# Designing a minibinder against a Fictibacillus DUF370 protein

The target is a DUF370 domain-containing protein from Fictibacillus: MLIHLGEDEVIPSKEILAIMDYASFTASALAKGFLSLQQEKKSLTSLCDAQPKSVVITDRQIYLSPLSAATLKKRAEDKGFLGQSWSLK

The starting minibinder has 69 residues: GPPPPSPGVYLALPDPRRPGELRWVEVPADSPEELRRYVREFRETVRRRGTRLAALAEAIIEAIRALAQ

Structure prediction before any mutation:
């Protein structure tokens, strides 16, 4: 199953390990250093020209997305299975 | 501003009721016990999937811990 992370980027939802607010993620110096390292290693893809809203973490790649973490999580839930939220309400 | 900030941290953990499926968990900012449990589950998930990104689990875990300030 595929999820849009922005206008042009689509990834399999099963590859996603975590989705975090960009501001929350970069509040940690270790996490900032990790992003810099991934950029040097070309394992970081930015999908936005301005301030990212979220960090999407997969097995292979880190994406900086213009969509909020809540929006992307909602997309991942809706596309991951038969509207699973309704059975857990 | 009145309400506490939402941490905006969502982990994809294995769903024990549906093998091969994922469940999304929002990490709480104000429950250290739930945080420790989710961190433990997340470490296990990363170990099983064999991610190619070195230090990925540690970077994410430290970012999560920074939410507690």
């Amino acid at each position: 199953m595929l999820i849009h992370l922005g206008e042009d980027e689509v990834i399999p939802s099963k590859e996603i390990l975590a989705i975090m607010d960009y501001a929350s993620f970069t509040a940690s110096a270790l996490a900032k250093g990790f992003l810099s390292l991934q950029q040097e290693k070309k394992s970081l893809t930015s999908l936005c020209d301005a301030q990212p809203k979220s960090v999407v973490i997969t097995d292979r790649q880190i994406y900086l997305s213009p969509l909020s973490a809540a929006t992307l999580k909602k997309r991942a839930e809706d596309k991951g299975f038969l509207g699973q939220s309704w059975s857990l309400k | 501003g009145p309400p506490p900030p939402s941490p905006g941290v969502y982990l994809a953990l294995p769903d024990p009721r549906r093998p091969g499926e994922l469940r999304w968990v929002e990490v709480p900012a104000d429950s250290p016990e739930e945080l420790r449990r989710y961190v433990r589950e997340f470490r296990e998930t990363v170990r099983r999937r064999g991610t190619r990104l070195a230090a990925l689990a540690e970077a994410i875990i430290e970012a999560i811990r920074a939410l507690a300030q």

Where do they meet? The binder's G8, Y10 and A12 pair backbone to backbone with the target strand running from L17 to D21, while its Y10 and W24 lean on the target helix around K73. The binder's second helix covers target residues M20, F25, L30, F34 and I57, a hydrophobic patch. Binder residues 49 to 53 lie beside the target loop containing D59 and R60.

All structures and outcomes here come from computation, not from experiment. Each round mutates the parent sequence, meaning the best design so far.

1. Could A59→L boost the binder's affinity for the target? No, binding is predicted to stay level. Alanine already rests on target F34, and leucine extends that contact to L30, while binder R49 slips off target E15. A larger aliphatic side chain seems to fit without adding much, so the parent sequence stays.

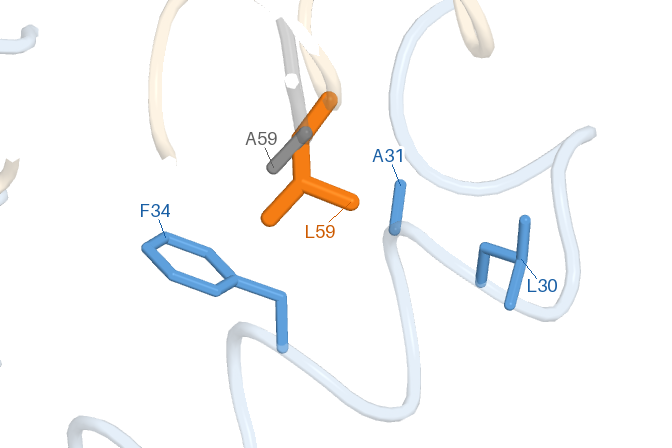
A59→L is shown beside target L30, A31 and F34, with the old side chain gray, the new one orange and the target's residues blue. Dashes in these pictures mark polar contacts in a single prediction; only those that persist from model to model count as bonds in the text.

2. Had the binder carried P7→N, would it hold the target more firmly? No, it is expected to hold about as firmly as before. Either residue in this loop makes a backbone hydrogen bond to target S24, which may be why the swap matters little. We keep proline.

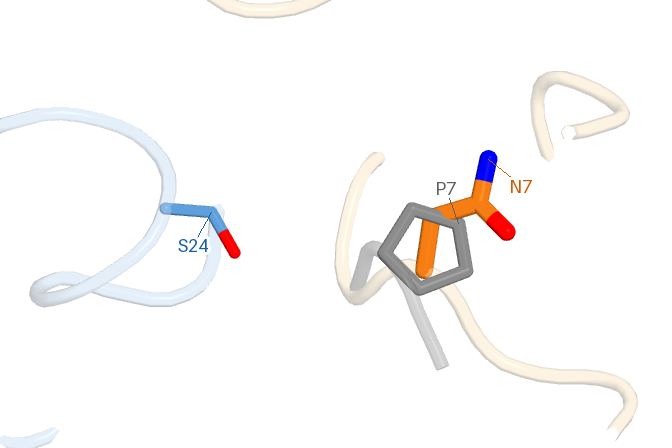
P7→N is shown beside target S24.

3. Do G8→E, R52→K, L53→A and L67→I sacrifice binding strength? No, predicted strength is preserved. Glutamate keeps the backbone pairing with target D21 and gains a hydrogen bond to S24 as binder P7 loses its own. Isoleucine touches target S24 as leucine did. Position 52 no longer sits against the like charge of target R60, but alanine gives up target I62. Gains and losses may cancel, and nothing is carried forward.

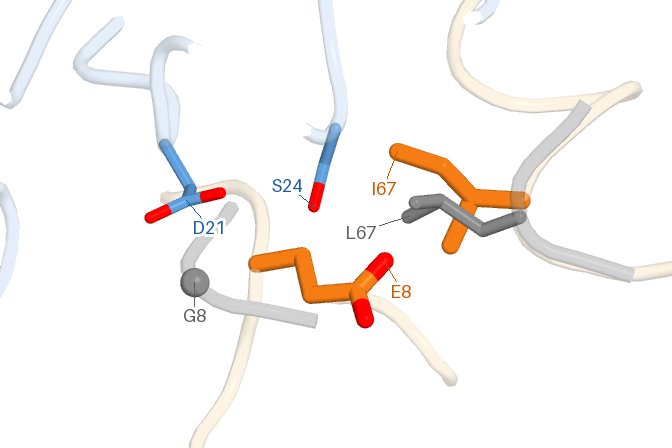
G8→E and L67→I appear with target D21 and S24.

4. Could R18→G with L56→F boost affinity? No, modelled binding stays level. Position 18 has no lasting contact either way. On the second helix, phenylalanine retains leucine's contacts with target F34 and I57 and also reaches Q38 and I62. This patch apparently has room for a ring, but touching more residues brings no clear benefit, and the parent sequence stands.

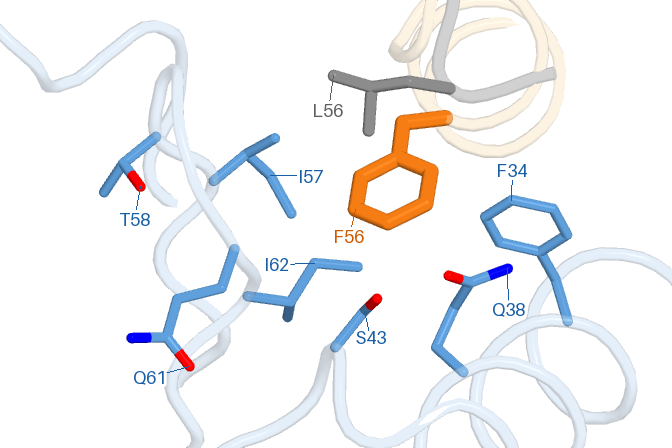
L56→F is shown among target residues including F34, Q38, I57 and I62.

5. With A55→G and E58→A, would the binder hold on more firmly? Yes, the predicted hold is firmer. Before and after, these positions only graze target F34 and L30, respectively. Elsewhere, binder R52 settles against target R60, and binder R49 loses its packing on target E15 and its salt bridge to D59. These contacts do not readily explain the gain, though glycine might ease the turn into the second helix. Both mutations enter the parent sequence.

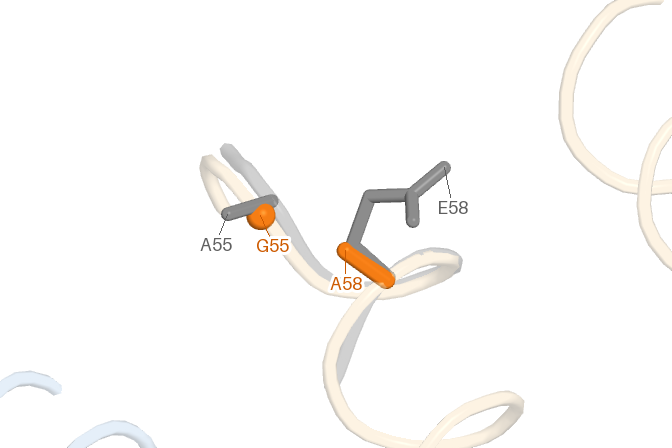
A55→G and E58→A are shown with no target residue near enough to draw.

6. Does P7→S sacrifice binding strength? No, computed strength improves. Proline's backbone hydrogen bond to target S24 disappears, and serine only brushes target D21 and S24, so the contacts offer no explanation. Simply removing proline is a doubtful reason too, since asparagine made no difference in the earlier background. Serine is carried forward.

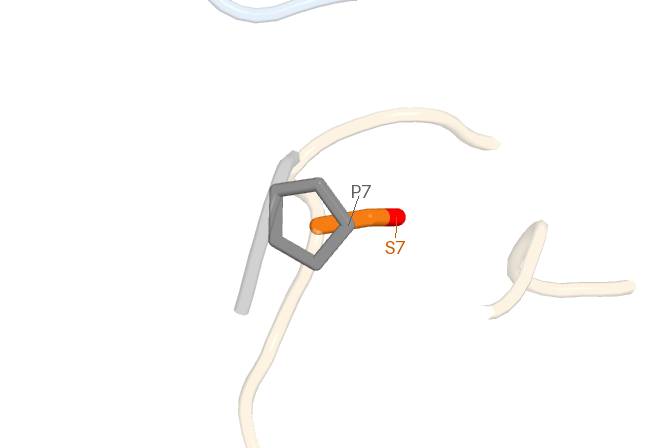
P7→S is shown with no target residue in drawing range.

7. Could G55→M with L67→Q boost affinity? No, predicted binding falls sharply. Methionine finds no stable partner, and glutamine, at the end of the second helix, skims target A27 and S28 where leucine skimmed S24. The binder shifts, and its R52 loses the backbone pairing with target D59 that it has in the parent sequence. Bulk at 55 may disturb the loop, but either mutation could be responsible. Both are dropped.

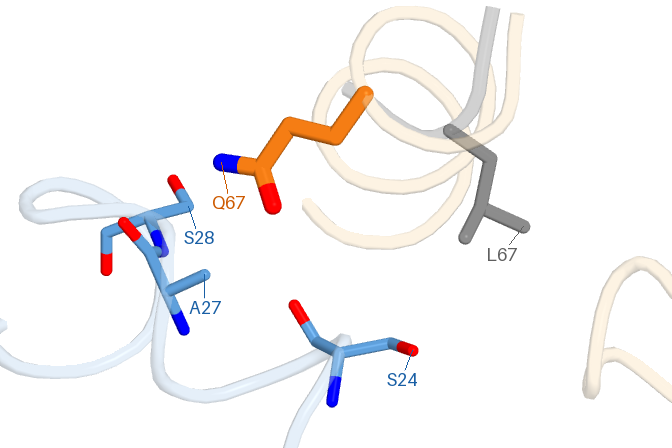
L67→Q appears with target S24, A27 and S28.

8. Had the binder carried R52→S, A59→K, E62→D and L67→F, would it hold more firmly? No, far less firmly in the model. Phenylalanine gains contact with target S24, but binder positions 51 and 52 both lose their hydrogen bonds to the backbone of target D59. Lysine gives up target F34, and the shorter aspartate scarcely reaches L30. Loop and helix both seem to suffer, and we keep the parent sequence.

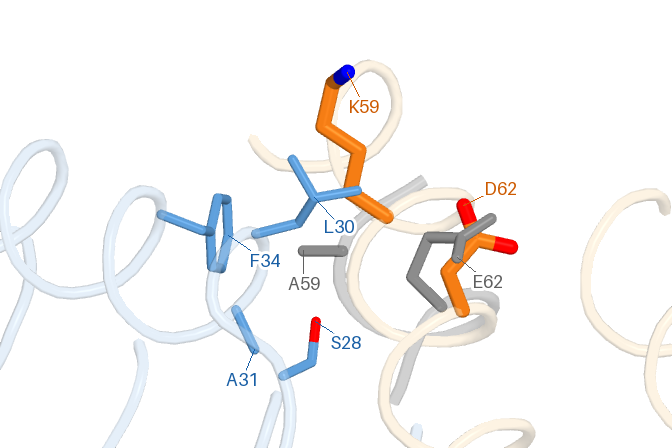
A59→K and E62→D appear with target S28, L30, A31 and F34.

9. Does G55→L sacrifice binding strength? Yes, predicted strength drops. Leucine lies against target F34, which glycine hardly reached, yet binder T51 and R52 lose their hydrogen bonds to target D59. This single mutation supports our suspicion from round 7: a large side chain here probably unsettles the loop, costing more than a hydrophobic contact repays. Glycine stays.

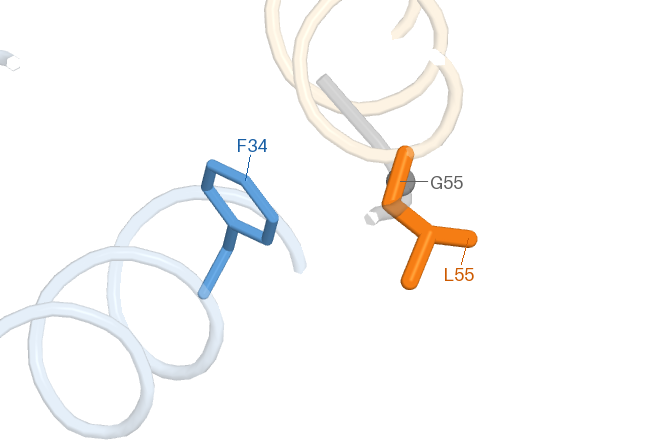
G55→L is shown beside target F34.

10. Could L11→V, F42→A, R49→D and A54→R boost affinity? No, binding is predicted to be far weaker, and the binder cannot be placed reliably. We can reason only from the parent sequence, which remains in place. There, positions 11 and 54 make glancing contacts, F42 covers target L17 and A18, and R49 hydrogen-bonds to the backbone of target K14 and E15. Losing the ring and reversing the charge, both on the first helix, are plausible causes.

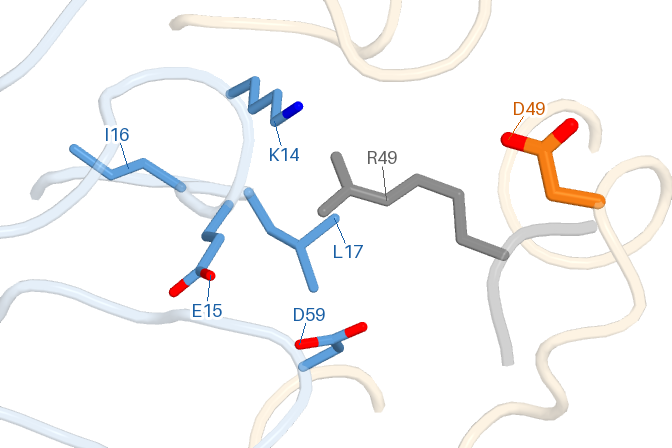
R49→D appears with target K14, E15, I16, L17 and D59, with the variant laid onto the earlier design's pose.

11. With Y10→L, G50→N, R52→H and L56→E, would the hold be firmer? No, the modelled hold is much weaker, and the binder moves. Leucine loses tyrosine's backbone pairing with target I19 and its contact with A70. Glutamate forms a salt bridge with target K41 but leaves the hydrophobic L17 and I57. Histidine still bonds to target D59, while asparagine finds no partner. Disrupted strand pairing and a charge on the oily patch may both contribute. None is kept.

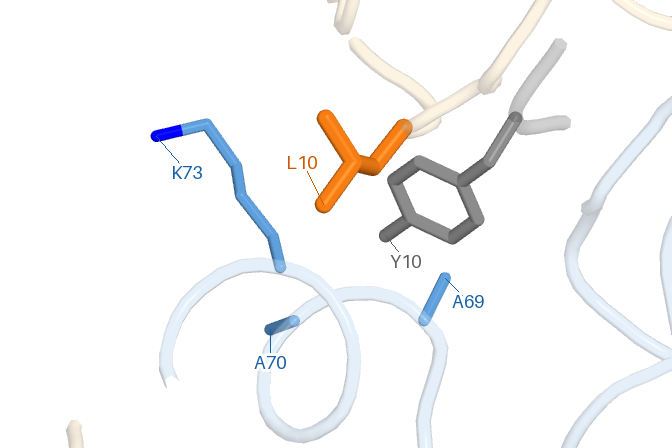
Y10→L appears with target A69, A70 and K73, with the old binder laid onto the new pose.

12. Do F42→N, G50→M, L56→R and A59→D sacrifice binding strength? Yes, a great deal of predicted strength is lost, and no dependable arrangement of the complex emerges. In the parent sequence, G50 only skirts target D59, but F42, L56 and A59 together cover target L17, A18, F34 and I57. Making all three polar or charged probably spoils that hydrophobic match, so the variant is set aside.

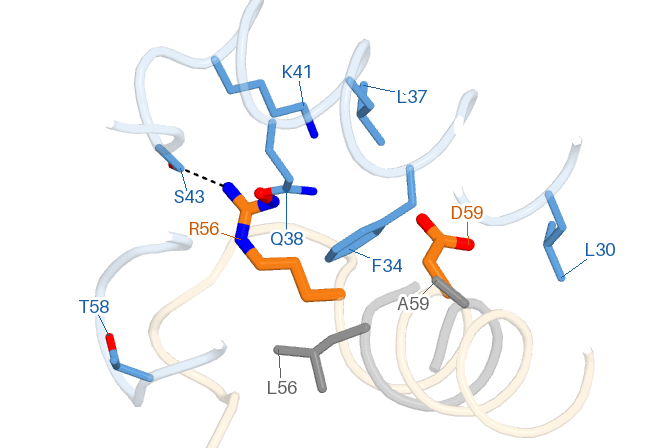
L56→R and A59→D are shown among target residues including L30, F34, Q38 and K41.

13. Could V9→M boost affinity? No, binding is expected to stay level. From the first strand, methionine keeps valine's contact with target M20 and adds S24. Binder I60 and I64 also close onto M20, while binder F42 leaves target A18. The packing seems to rearrange without net benefit, and valine remains.

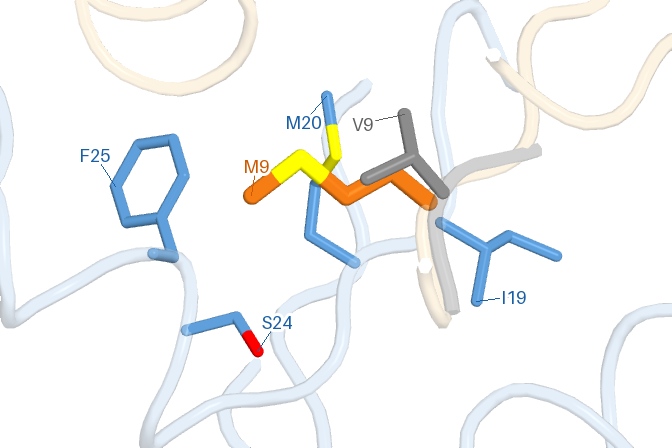
V9→M appears with target I19, M20, S24 and F25.

14. Had the binder carried R49→D, G50→H, T51→N and R52→H, would it hold more firmly? No, less firmly by prediction. Both histidines hydrogen-bond to target D59, but positions 49 and 51 disengage, and binder L53 comes away from target F34, R60 and Q61. Aspartate cannot donate side-chain hydrogen bonds to backbone carbonyls as arginine can, which may be part of the cost. The parent sequence is unchanged.

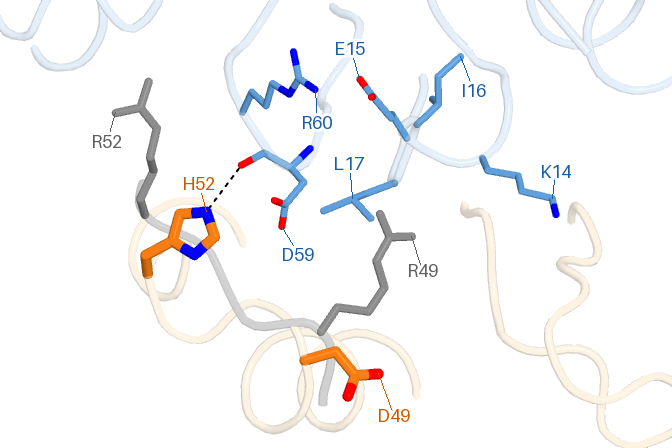
R49→D and R52→H are shown among target residues including K14, E15, D59 and R60.

15. Does I60→R sacrifice binding strength? Yes, the computed loss is large. Arginine maintains isoleucine's contact with target I57, reaches F34 and even hydrogen-bonds to the backbone of T58. Meanwhile binder T51 lets go of target D59, and binder R49 loses its bond to target E15. A long, charged side chain on this hydrophobic face probably pays heavily for shedding water and displaces its neighbours. It is not kept.

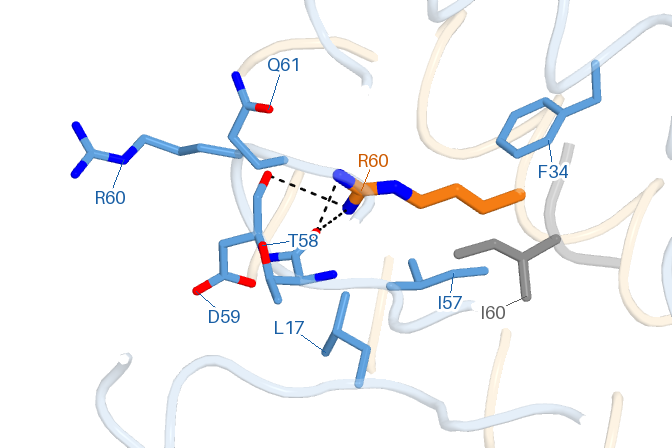
I60→R appears with target residues including F34, I57, T58 and D59, with the old binder laid onto the new pose.

16. Could A12→R, E21→R, P28→L and I60→V boost affinity? Yes, predicted binding rises. R12 retains alanine's pairing and packing with target L17 and adds hydrogen bonds to the backbone of target S13 and I16, a job suited to arginine's reach. Binder positions 21 and 28 make no lasting contact, and valine touches target I57 more lightly than isoleucine did. R12 is an attractive explanation, but it is never tested alone. All four join the parent sequence.

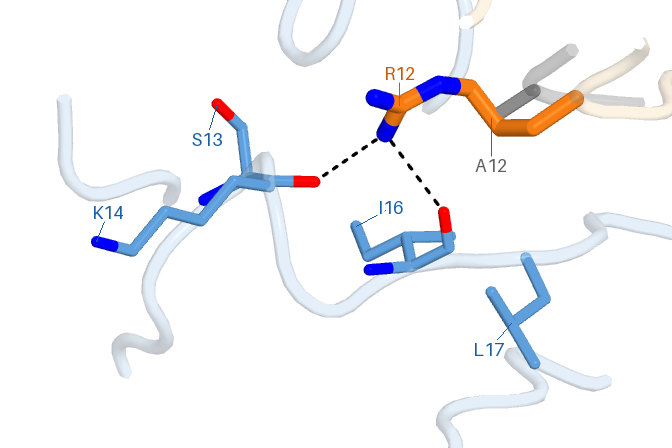
A12→R appears with target S13, K14, I16 and L17.

17. With R37→Q and A58→S, would the binder hold more firmly? No, the modelled hold is about the same. Position 37 on the first helix does not engage the target, and serine, like alanine, merely brushes target L30. Both seem peripheral, and neither mutation is adopted.

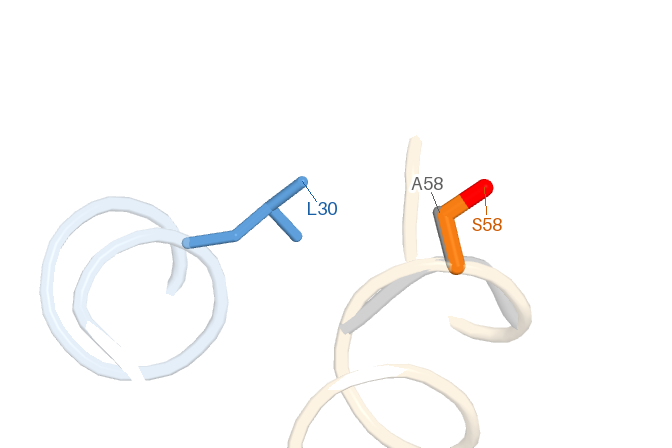
A58→S is shown beside target L30.

18. Do E26→Q, L28→E, T51→R and A59→F sacrifice binding strength? Yes, predicted strength falls steeply. Positions 26 and 28 remain off the interface, and phenylalanine keeps target F34 but loses A31. Arginine forfeits threonine's hydrogen bond to target D59, binder R52 loses its pairing there too, and binder L53 leaves target F34 and Q38. A dislodged loop is a likely cause, though the ring at 59 may share the blame. The parent sequence stays.

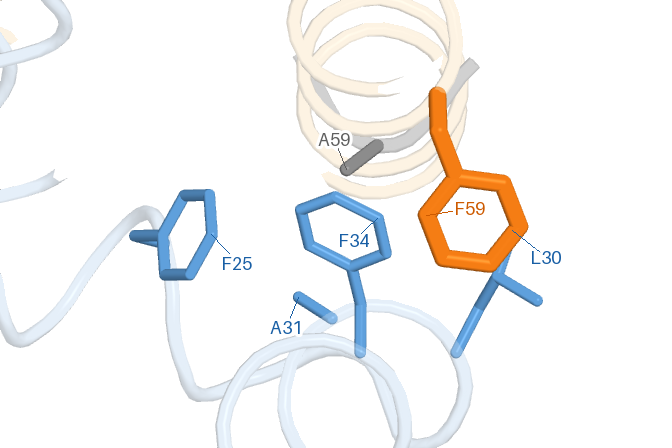
A59→F appears with target F25, L30, A31 and F34.

19. Could E34→R, A54→V, A59→I and E62→A boost affinity? No, computed binding stays level. Isoleucine adds target F25 and L30 to alanine's contacts with A31 and F34, but position 62 gives up L30, and binder L53 leaves target F34 and Q38. Binder positions 34 and 54 have little or no contact either way. It looks like an even trade, and nothing is carried forward.

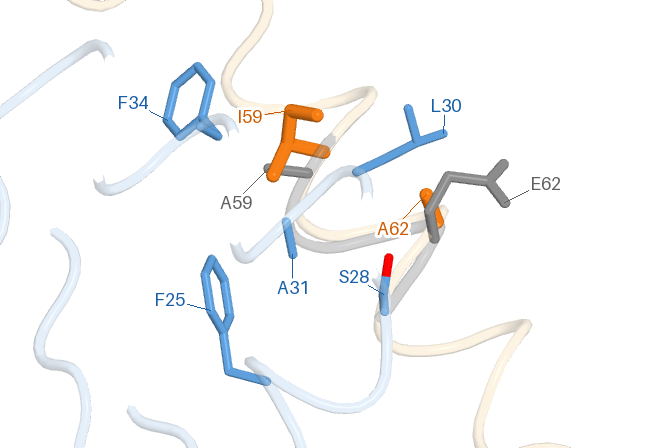
A59→I and E62→A appear with target F25, S28, L30, A31 and F34.

The best design overall is the one from round 16: GPPPPSSGVYLRLPDPRRPGRLRWVEVLADSPEELRRYVREFRETVRRRGTRLAGLAAAVIEAIRALAQ

It carries P7→S, A12→R, E21→R, P28→L, A55→G, E58→A and I60→V. Its interface is modelled with confidence, and it is predicted to bind far better than the starting design.

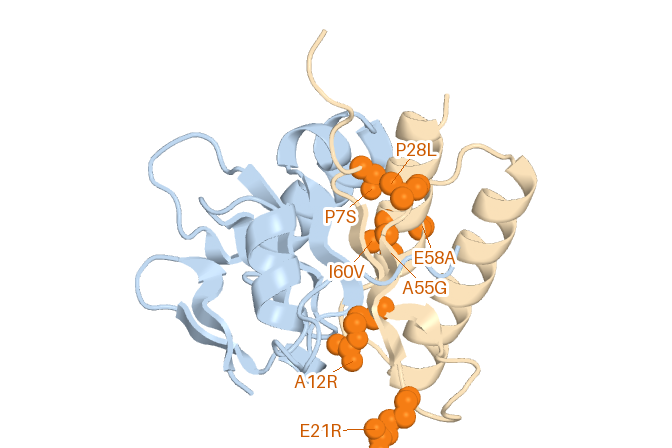
The final complex shows the target in pale blue and the binder in pale orange, with side chains that differ from the start as orange spheres.

So what does this target want? The predictions favor a binder whose positions 8, 10 and 12 pair with target D21, I19 and L17, flanked by the binder's aromatic Y10, W24 and F42. Serine at 7 helps for reasons the contacts leave open. Arginine at 12 reaches additional target backbone, though its benefit appears only alongside other mutations.

They also favor an undisturbed stretch between the binder's helices: R49 bonding to the backbone of target K14, T51 and R52 bonding to the backbone of target D59, L53 packed alongside, and glycine rather than a bulky residue at 55. Every variant predicted to be weaker that can still be placed loses at least one of those bonds to D59. Several gain a salt bridge from binder R49 to target D59, and it does not rescue them.

On the second helix, facing target F34 and I57, the predictions favor nonpolar side chains: leucine or phenylalanine at 56, alanine, leucine or isoleucine at 59, and valine or isoleucine at 60. They argue against charge at these positions, and against any extra contact that comes at the price of pulling the binder's loop away from target D59.